Designing a minibinder against a DUF3168 domain-containing protein

The target is a DUF3168 domain-containing protein from Acidipropionibacterium.

Target sequence: MSCDISTLLIHVLPGMVGCPVDTEIPDTRPEGRFLRIVDAGGPGIRDWVLDQVQVTWEASSTISAADADELALHVRDVFSKLSGTQQDGQWICDVTCTRPRWFPDENRIPRYAGSATILMQNI

Starting binder sequence: QHYSPKELLQRMKKLDADMEKKYGKKSKFSSKQQLKAFAHFFRNNPGVGKKELKRRLVKNGMPPDFAEKMAELVVSGSADELEEAANQ

Modelled complex:
């Protein structure tokens, strides 16, 4: 049985990306950088050896759009570095990230969004 | 029974093809992806043999006759050989 990917990522990613990570934006928004993980929904493609799951992510910063952009590039690098590693007892075989896209909210914090496809061991 | 990395890959492809022919069960991932997963598995589970691996593959839906053949094949290779096979 695979671990829930959102739970794994909010547990693992903060130490790697250096900012708060959660599936929901807190009522009191954190100053600085924040990474939101959004499950893509539904089960991925699963087999007897492997499980492929997809998430979307949103990298924001209260400091500036440039800072949000820097976070987004860092997040992509961090996802890439998860490939071939074991995290919380779960083998991550491969991670593919999309190019981050500017995802502004005119009256809100600067934000970039992307997605990651994560190939995990199922045995 | 020692197989080269190239033979490991070819034999896994044949097993997947034979399983599809007999049961209509198609592998959703390439043999290279599966070999990489097996290599990592054995590095993290060095005491696991053919019997336990077969049990896990069956639990995950592989027909028992092919789970036995797959377990026998991948246990015959070291983790390094399985990973090299994935990189062919």
């Amino acid at each position: 049985m695979s671990c829930d990917i959102s739970t794994l990522l909010i547990h693992v990613l903060p130490g790697m990306v250096g900012c708060p990570v959660d599936t929901e934006i807190p009522d009191t928004r954190p100053e600085g950088r924040f990474l939101r993980i959004v499950d893509a929904g539904g089960p991925g493609i699963r087999d007897w050896v492997l499980d492929q799951v997809q998430v979307t992510w949103e990298a924001s910063s209260t400091i500036s759009a440039a800072d949000a952009d820097e976070l987004a590039l860092h997040v992509r690098d961090v996802f890439s570095k998860l490939s071939g590693t074991q995290q919380d007892g779960q083998w991550i075989c491969d991670v593919t990230c999309t190019r981050p896209r500017w995802f502004p909210d005119e009256n809100r914090i600067p934000r970039y969004a992307g997605s990651a496809t994560i190939l995990m061991q199922n045995i | 029974q020692h197989y080269s990395p190239k033979e490991l890959l070819q034999r896994m492809k044949k097993l997947d093809a034979d399983m599809e022919k007999k049961y209509g069960k198609k592998s959703k991932f390439s043999s290279k992806q599966q070999l990489k997963a097996f290599a990592h598995f054995f590095r993290n589970n060095p005491g696991v043999g053919k019997k336990e691996l077969k049990r896990r593959l069956v639990k995950n839906g592989m027909p028992p006759d092919f789970a036995e053949k797959m377990a026998e094949l991948v246990v015959s290779g070291s983790a390094d050989e399985l990973e090299e096979a994935a990189n062919q």

The structures and binding effects described here come from a structure prediction model, so they are presumably sensible estimates, but none has been measured.

1. What happens when the starting binder, the first parent, receives Phe29Leu/Gln33Arg/Ala37Glu? The change is predicted to be deleterious. In a binder loop, Phe29 lies against target Ile45, Arg46, Asp47, Leu50, Gln52 and Leu119, whereas the smaller leucine reaches only Val49 and Leu50. In helix 2, Arg33 merely grazes the target Leu119 that glutamine rested against, and Glu37 brings a charge beside target Val49, Leu50 and Cys93. Losing the broad aromatic ring is a plausible cause, though the three effects cannot be separated.

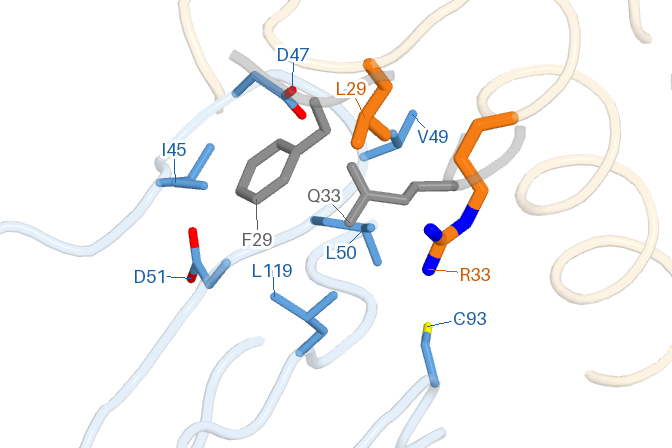
Phe29Leu and Gln33Arg near target Ile45, Asp47, Leu50 and Leu119, with old side chains gray, new ones orange and target residues blue. The close-ups each come from a single predicted structure, whose polar contacts are dashed; some don't hold up in repeat predictions, and the text doesn't count them.

2. How does Ala37Trp fare on its own? This variant is much less likely to bind, by the model. Ala37 sits against target Leu50, on a strand, and with tryptophan in its place the binder cannot be positioned reliably. There are no dependable new contacts to examine, but the large ring system probably exceeds the space available.

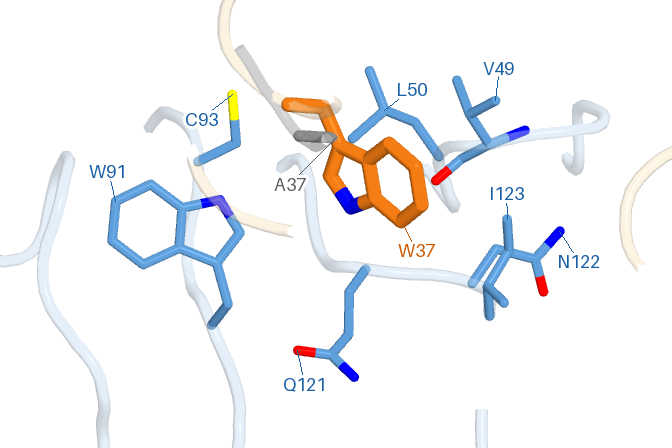
Ala37Trp with target Val49, Leu50, Trp91 and Gln121.

3. What is the effect of Met62Ala, in the loop after helix 3? It is predicted to be neutral. Alanine still touches target Trp48, as methionine did, and binder Phe66 now meets that ring too, perhaps making up for the shorter side chain. The starting design remains the parent.

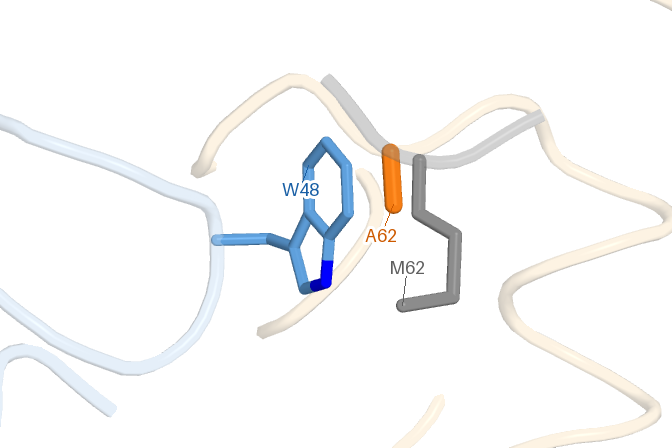
Met62Ala beside target Trp48.

4. What follows from Lys25Ile/His40Tyr/Asn60Ser? Predicted affinity is lower. Ile25 makes firmer contact with target Trp48, and Tyr40 extends from target Trp91 to Gly84 and Cys93. However, Asn60 in helix 3 had hydrogen-bonded to the backbone of target Trp48 and Asn122, and the shorter serine loses those bonds. That loss may outweigh the added contact, although either of the other replacements could also be responsible.

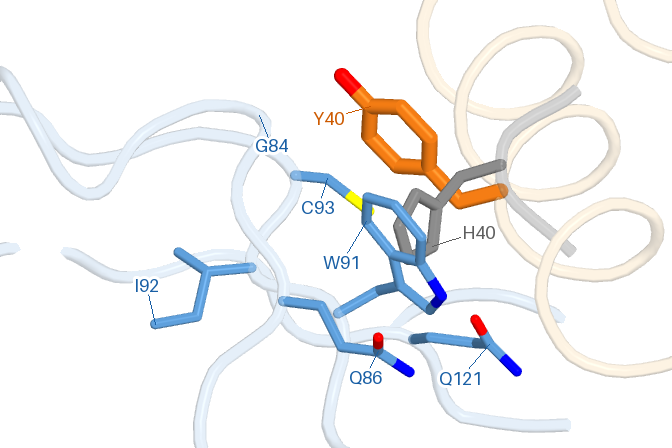
His40Tyr among target Gly84, Gln86, Trp91 and Cys93.

5. How does Ser27Asn/Phe29Leu/Lys36Arg compare with the parent? It is a poorer predicted binder. Asn27 only brushes the target Trp48 that serine lay against, and Arg36 finds no consistent partner, though lysine had little contact either. Leu29 retains just Asp47 and Leu50 of the target patch covered by phenylalanine. As in variant 1, binder Lys28 also slips off target Asp47. The repeated pattern suggests that Phe29 supports this loop, without isolating its effect.

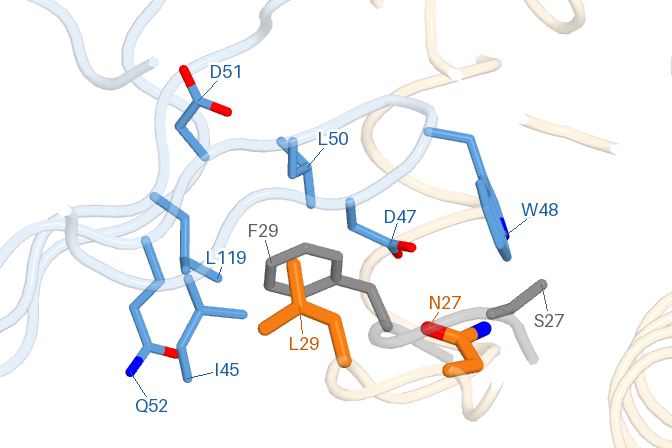
Ser27Asn and Phe29Leu near target Ile45, Asp47, Trp48, Leu50 and Leu119.

6. What does Gln34His do in helix 2? It is predicted to be beneficial. Glutamine hydrogen-bonded to target Trp48 and touched Val49. Histidine bonds to target Asp47 instead, keeps Val49 and adds Leu50. Its ring can offer a hydrogen to a carboxylate while presenting a flat face to nonpolar neighbors, which seems to suit this mixed surface. Elsewhere, binder Lys25 settles against target Trp48, and binder Asn60 gains a hydrogen bond to target Asn122. This variant becomes the parent.

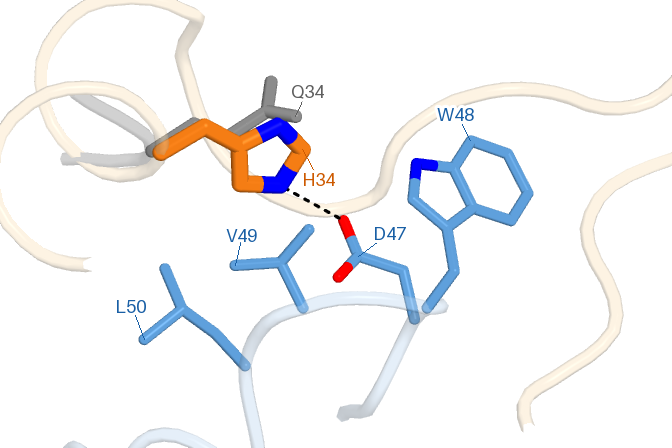
Gln34His with target Asp47, Trp48, Val49 and Leu50.

7. What comes of adding His40Asn, further along helix 2? Predicted affinity is about the same. Both side chains lie against target Trp91, but histidine's hydrogen bond to target Gln86 gives way to one from asparagine to Gln121. Binder Ala37 gains contact with target Gln121, while binder Asn44 and Asn60 lose bonds to target Gln86 and Asn122, respectively. Gains and losses appear to cancel, and the parent stays.

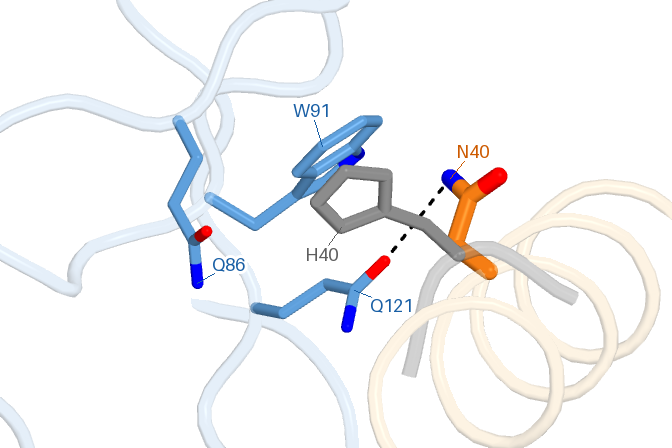
His40Asn with target Gln86, Trp91 and Gln121.

8. And if the replacements are His40Asn/Phe41Leu/Asn44Ser together? The predicted effect is positive. Asn40 again bonds to target Gln121, and its backbone now bonds to target Trp91. Ser44 also bonds to Trp91, where Asn44 had reached target Gln86. Leu41 keeps target Ile123 but gives up phenylalanine's contact with Gln121, and the backbone of binder Ala37 bonds to that glutamine. Smaller side chains may let helix 2 sit better against the target's strands. Since His40Asn alone made no predicted difference, the gain seems to need at least one of its companions. All three are carried forward.

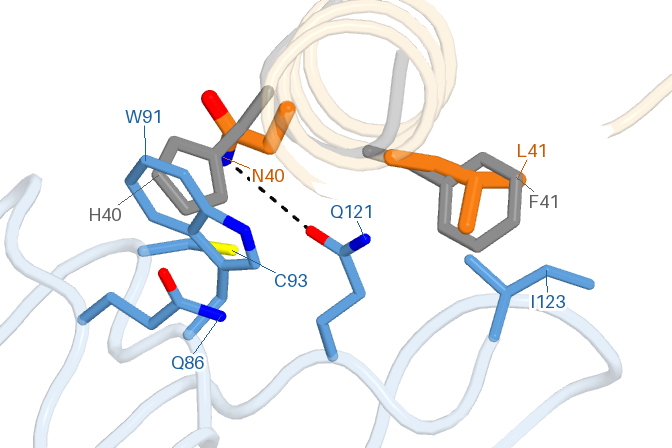
His40Asn and Phe41Leu near target Gln86, Trp91, Gln121 and Ile123.

9. What does the loop replacement Ser27Arg do to this parent? The predicted effect is neutral. Serine here only skims target Asp47 and Trp48, and arginine does likewise. A positive charge near an aspartate might look useful, but no salt bridge appears, so proximity alone seems insufficient. The replacement is not kept.

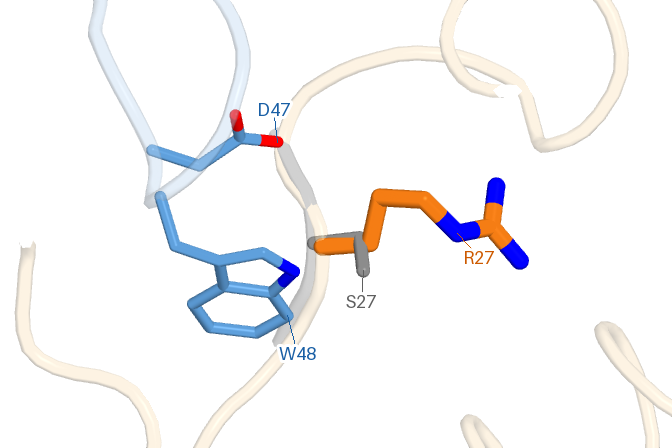
Ser27Arg near target Asp47 and Trp48.

10. What about Lys28Asp, at the neighboring position? Predicted affinity is far lower. Lysine lies along target Ile45, Arg46 and Asp47, with its backbone hydrogen-bonded to Asp47. Aspartate holds no steady contact, and binder Phe29 shifts from target Ile45 and Arg46 toward Trp48 and Val49. The short acidic side chain lacks lysine's long carbon stem and may be repelled by target Asp47, which would explain the disturbed loop.

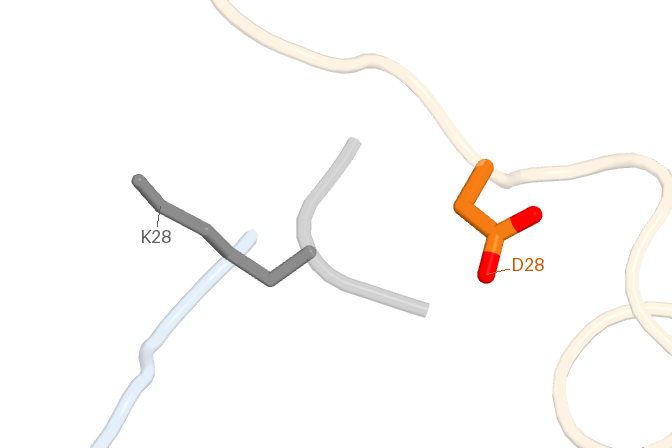
Lys28Asp, with the old binder laid onto the new pose and no target residue close enough to be drawn.

11. How does Asn40Met affect the design? The variant is less likely to bind, by the model. Methionine spreads over target Gly84, Trp91 and Cys93, much as tyrosine did in variant 4, but the hydrogen bonds from position 40 to target Trp91 and Gln121 disappear. The backbone of binder Phe29 also loses its bond to target Asp47. A compact polar side chain appears to serve better here than a larger nonpolar surface.

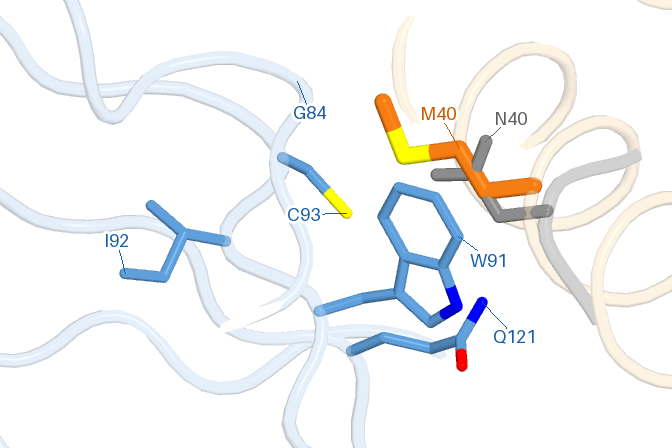
Asn40Met among target Gly84, Trp91, Cys93 and Gln121.

12. What is the result of Lys25Glu/Leu53Arg/Leu57Tyr? The combination is predicted to be strongly deleterious, and the model finds no trustworthy arrangement of the complex. In the parent, Lys25 rests against target Trp48, while in helix 3 Leu53 touches target Ile123 and Leu57 touches both. Putting a charge and a bulky ring into this nonpolar cluster could disrupt it, but the blame cannot be divided among the three replacements.

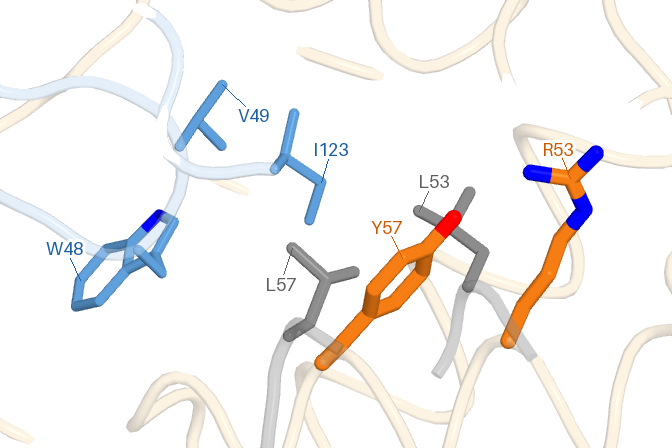
Leu53Arg and Leu57Tyr near target Trp48, Val49 and Ile123, with the variant laid onto the earlier design's pose.

13. Where does Asn40His/Leu41Met/Asn60Trp lead? It gives a much poorer predicted binder. His40 keeps contact with target Trp91 but loses the hydrogen bonds to it and to Gln121, while Met41 still touches target Ile123. Trp60 reaches target Arg46 and retains a bond to the Asn122 backbone, yet loses the one to the Trp48 backbone. Binder Lys28 also loses its backbone bond to target Asp47. Thinner hydrogen bonding across the interface is a likely explanation, though no replacement is isolated.

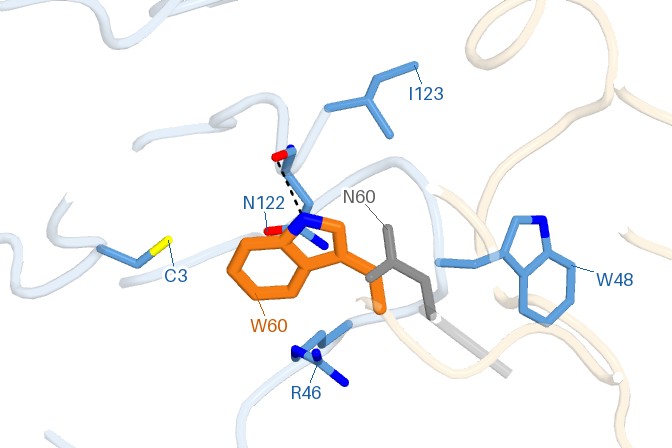
Asn60Trp with target Arg46, Trp48, Asn122 and Ile123.

14. How does the model judge Met19Phe/Ala37Asn/Ser44Leu? The predicted effect is strongly negative. Phe19, in helix 1, touches target Trp48 just as methionine did. Asn37 leaves target Gln121 and places a polar amide against target Val49 and Leu50. Leu44 cannot reproduce serine's hydrogen bond to target Trp91 and makes only glancing contacts. Binder Lys28 also pulls away from target Ile45 and Arg46. The helix 2 replacements look the likelier causes, but Phe19 cannot be excluded.

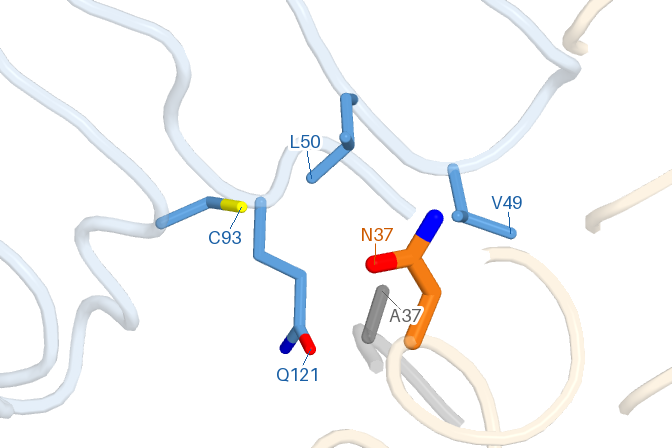
Ala37Asn with target Val49, Leu50, Cys93 and Gln121.

15. What happens with Leu41Gln alone? Predicted affinity falls. Glutamine still touches target Ile123, but an isoleucine side chain offers its amide no hydrogen-bonding partner, so leucine is probably the better chemical match. Farther away, binder Lys28 loses its hold on target Arg46 and Asp47, a change the local contacts do not explain.

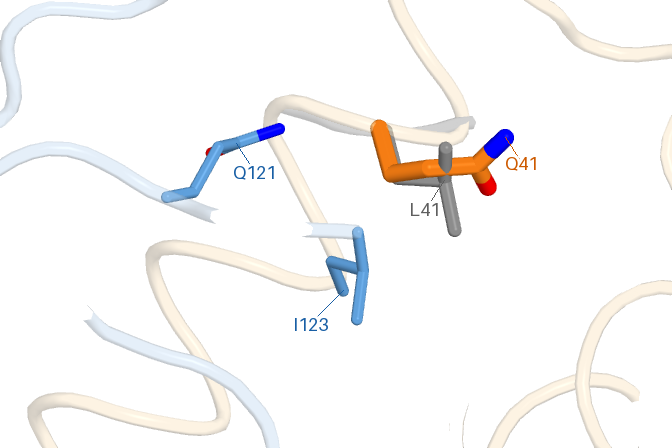
Leu41Gln beside target Gln121 and Ile123.

16. What does Leu57Tyr do without the other replacements of variant 12? The design is far less likely to bind, by the model. Tyrosine keeps target Trp48 and Ile123 and adds Val49, but binder Ala37 and Asn40 lose their hydrogen bonds to target Gln121, and the Asn40 backbone loses its bond to target Trp91. The larger ring may wedge helix 2 out of position. This replacement could therefore account for much of the predicted loss in variant 12.

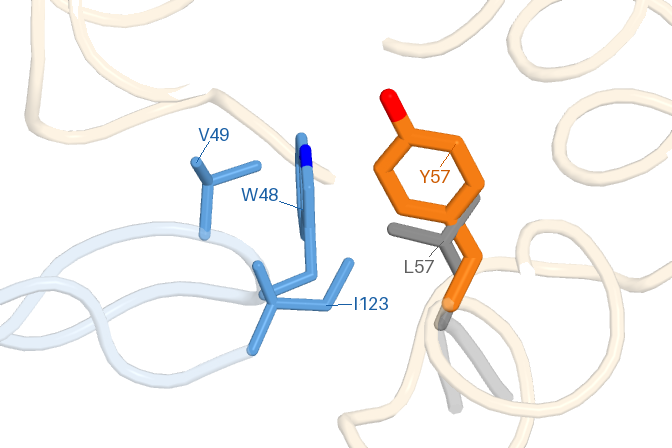
Leu57Tyr with target Trp48, Val49 and Ile123.

17. How does Ala37Thr compare with the parent? It is a better predicted binder. Where this parent's alanine engages target Gln121, threonine touches Val49, Leu50, Trp91 and Gln121. Its short, branched side chain seems to fill a space too tight for tryptophan, with a methyl group that glutamate and asparagine lack. Nearby, binder Gln33 gains a hydrogen bond and Lys36 a salt bridge, both to target Asp94. These gains apparently outweigh the hydrogen bonds to target Trp91 lost by Ser44 and the Asn40 backbone. The replacement is kept.

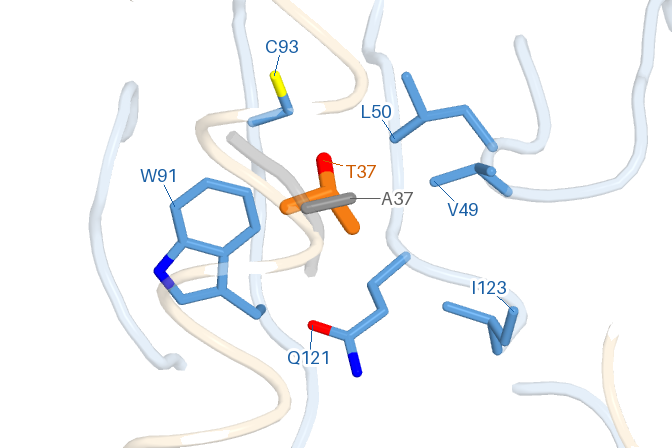
Ala37Thr among target Val49, Leu50, Trp91 and Gln121.

The best design overall is variant 17, which carries Gln34His/Ala37Thr/His40Asn/Phe41Leu/Asn44Ser. It is a far better predicted binder than the starting design, and its interface is modelled with confidence.

Final binder sequence: QHYSPKELLQRMKKLDADMEKKYGKKSKFSSKQHLKTFANLFRSNPGVGKKELKRRLVKNGMPPDFAEKMAELVVSGSADELEEAANQ

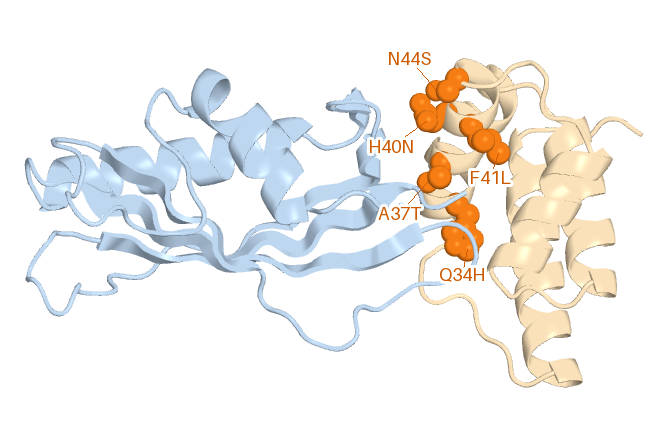
The whole final complex, with the target pale blue, the binder pale orange and the side chains that differ from the start as orange spheres.

Along the target's Ile45 to Leu50 stretch, the predictions favor a long lysine at binder position 28, a broad aromatic ring at 29, and a histidine at 34 that can bond to Asp47. Against the target's strands, they favor a small branched threonine at 37 and a compact polar residue at 40, with asparagine reaching target Trp91 and Gln121. Binder Gln33 and Lys36 supply polar partners for target Asp94, and serine at 44 is supported only as part of a combination.

Around target Trp48 and Ile123, the predictions favor moderately sized nonpolar side chains, such as the leucines at binder positions 41, 53 and 57, with Asn60 bonding to the target backbone. Positions 27 and 62 tolerate arginine and alanine, respectively. The clearest things to avoid are aspartate at 28, bulky rings at 37 or 57, methionine at 40 and glutamine at 41. Shrinking Phe29 or replacing Asn60 also looks unfavorable, though the evidence comes only from combined changes. Throughout, added contact tends not to raise predicted affinity when it comes from a bulky side chain that displaces hydrogen bonds.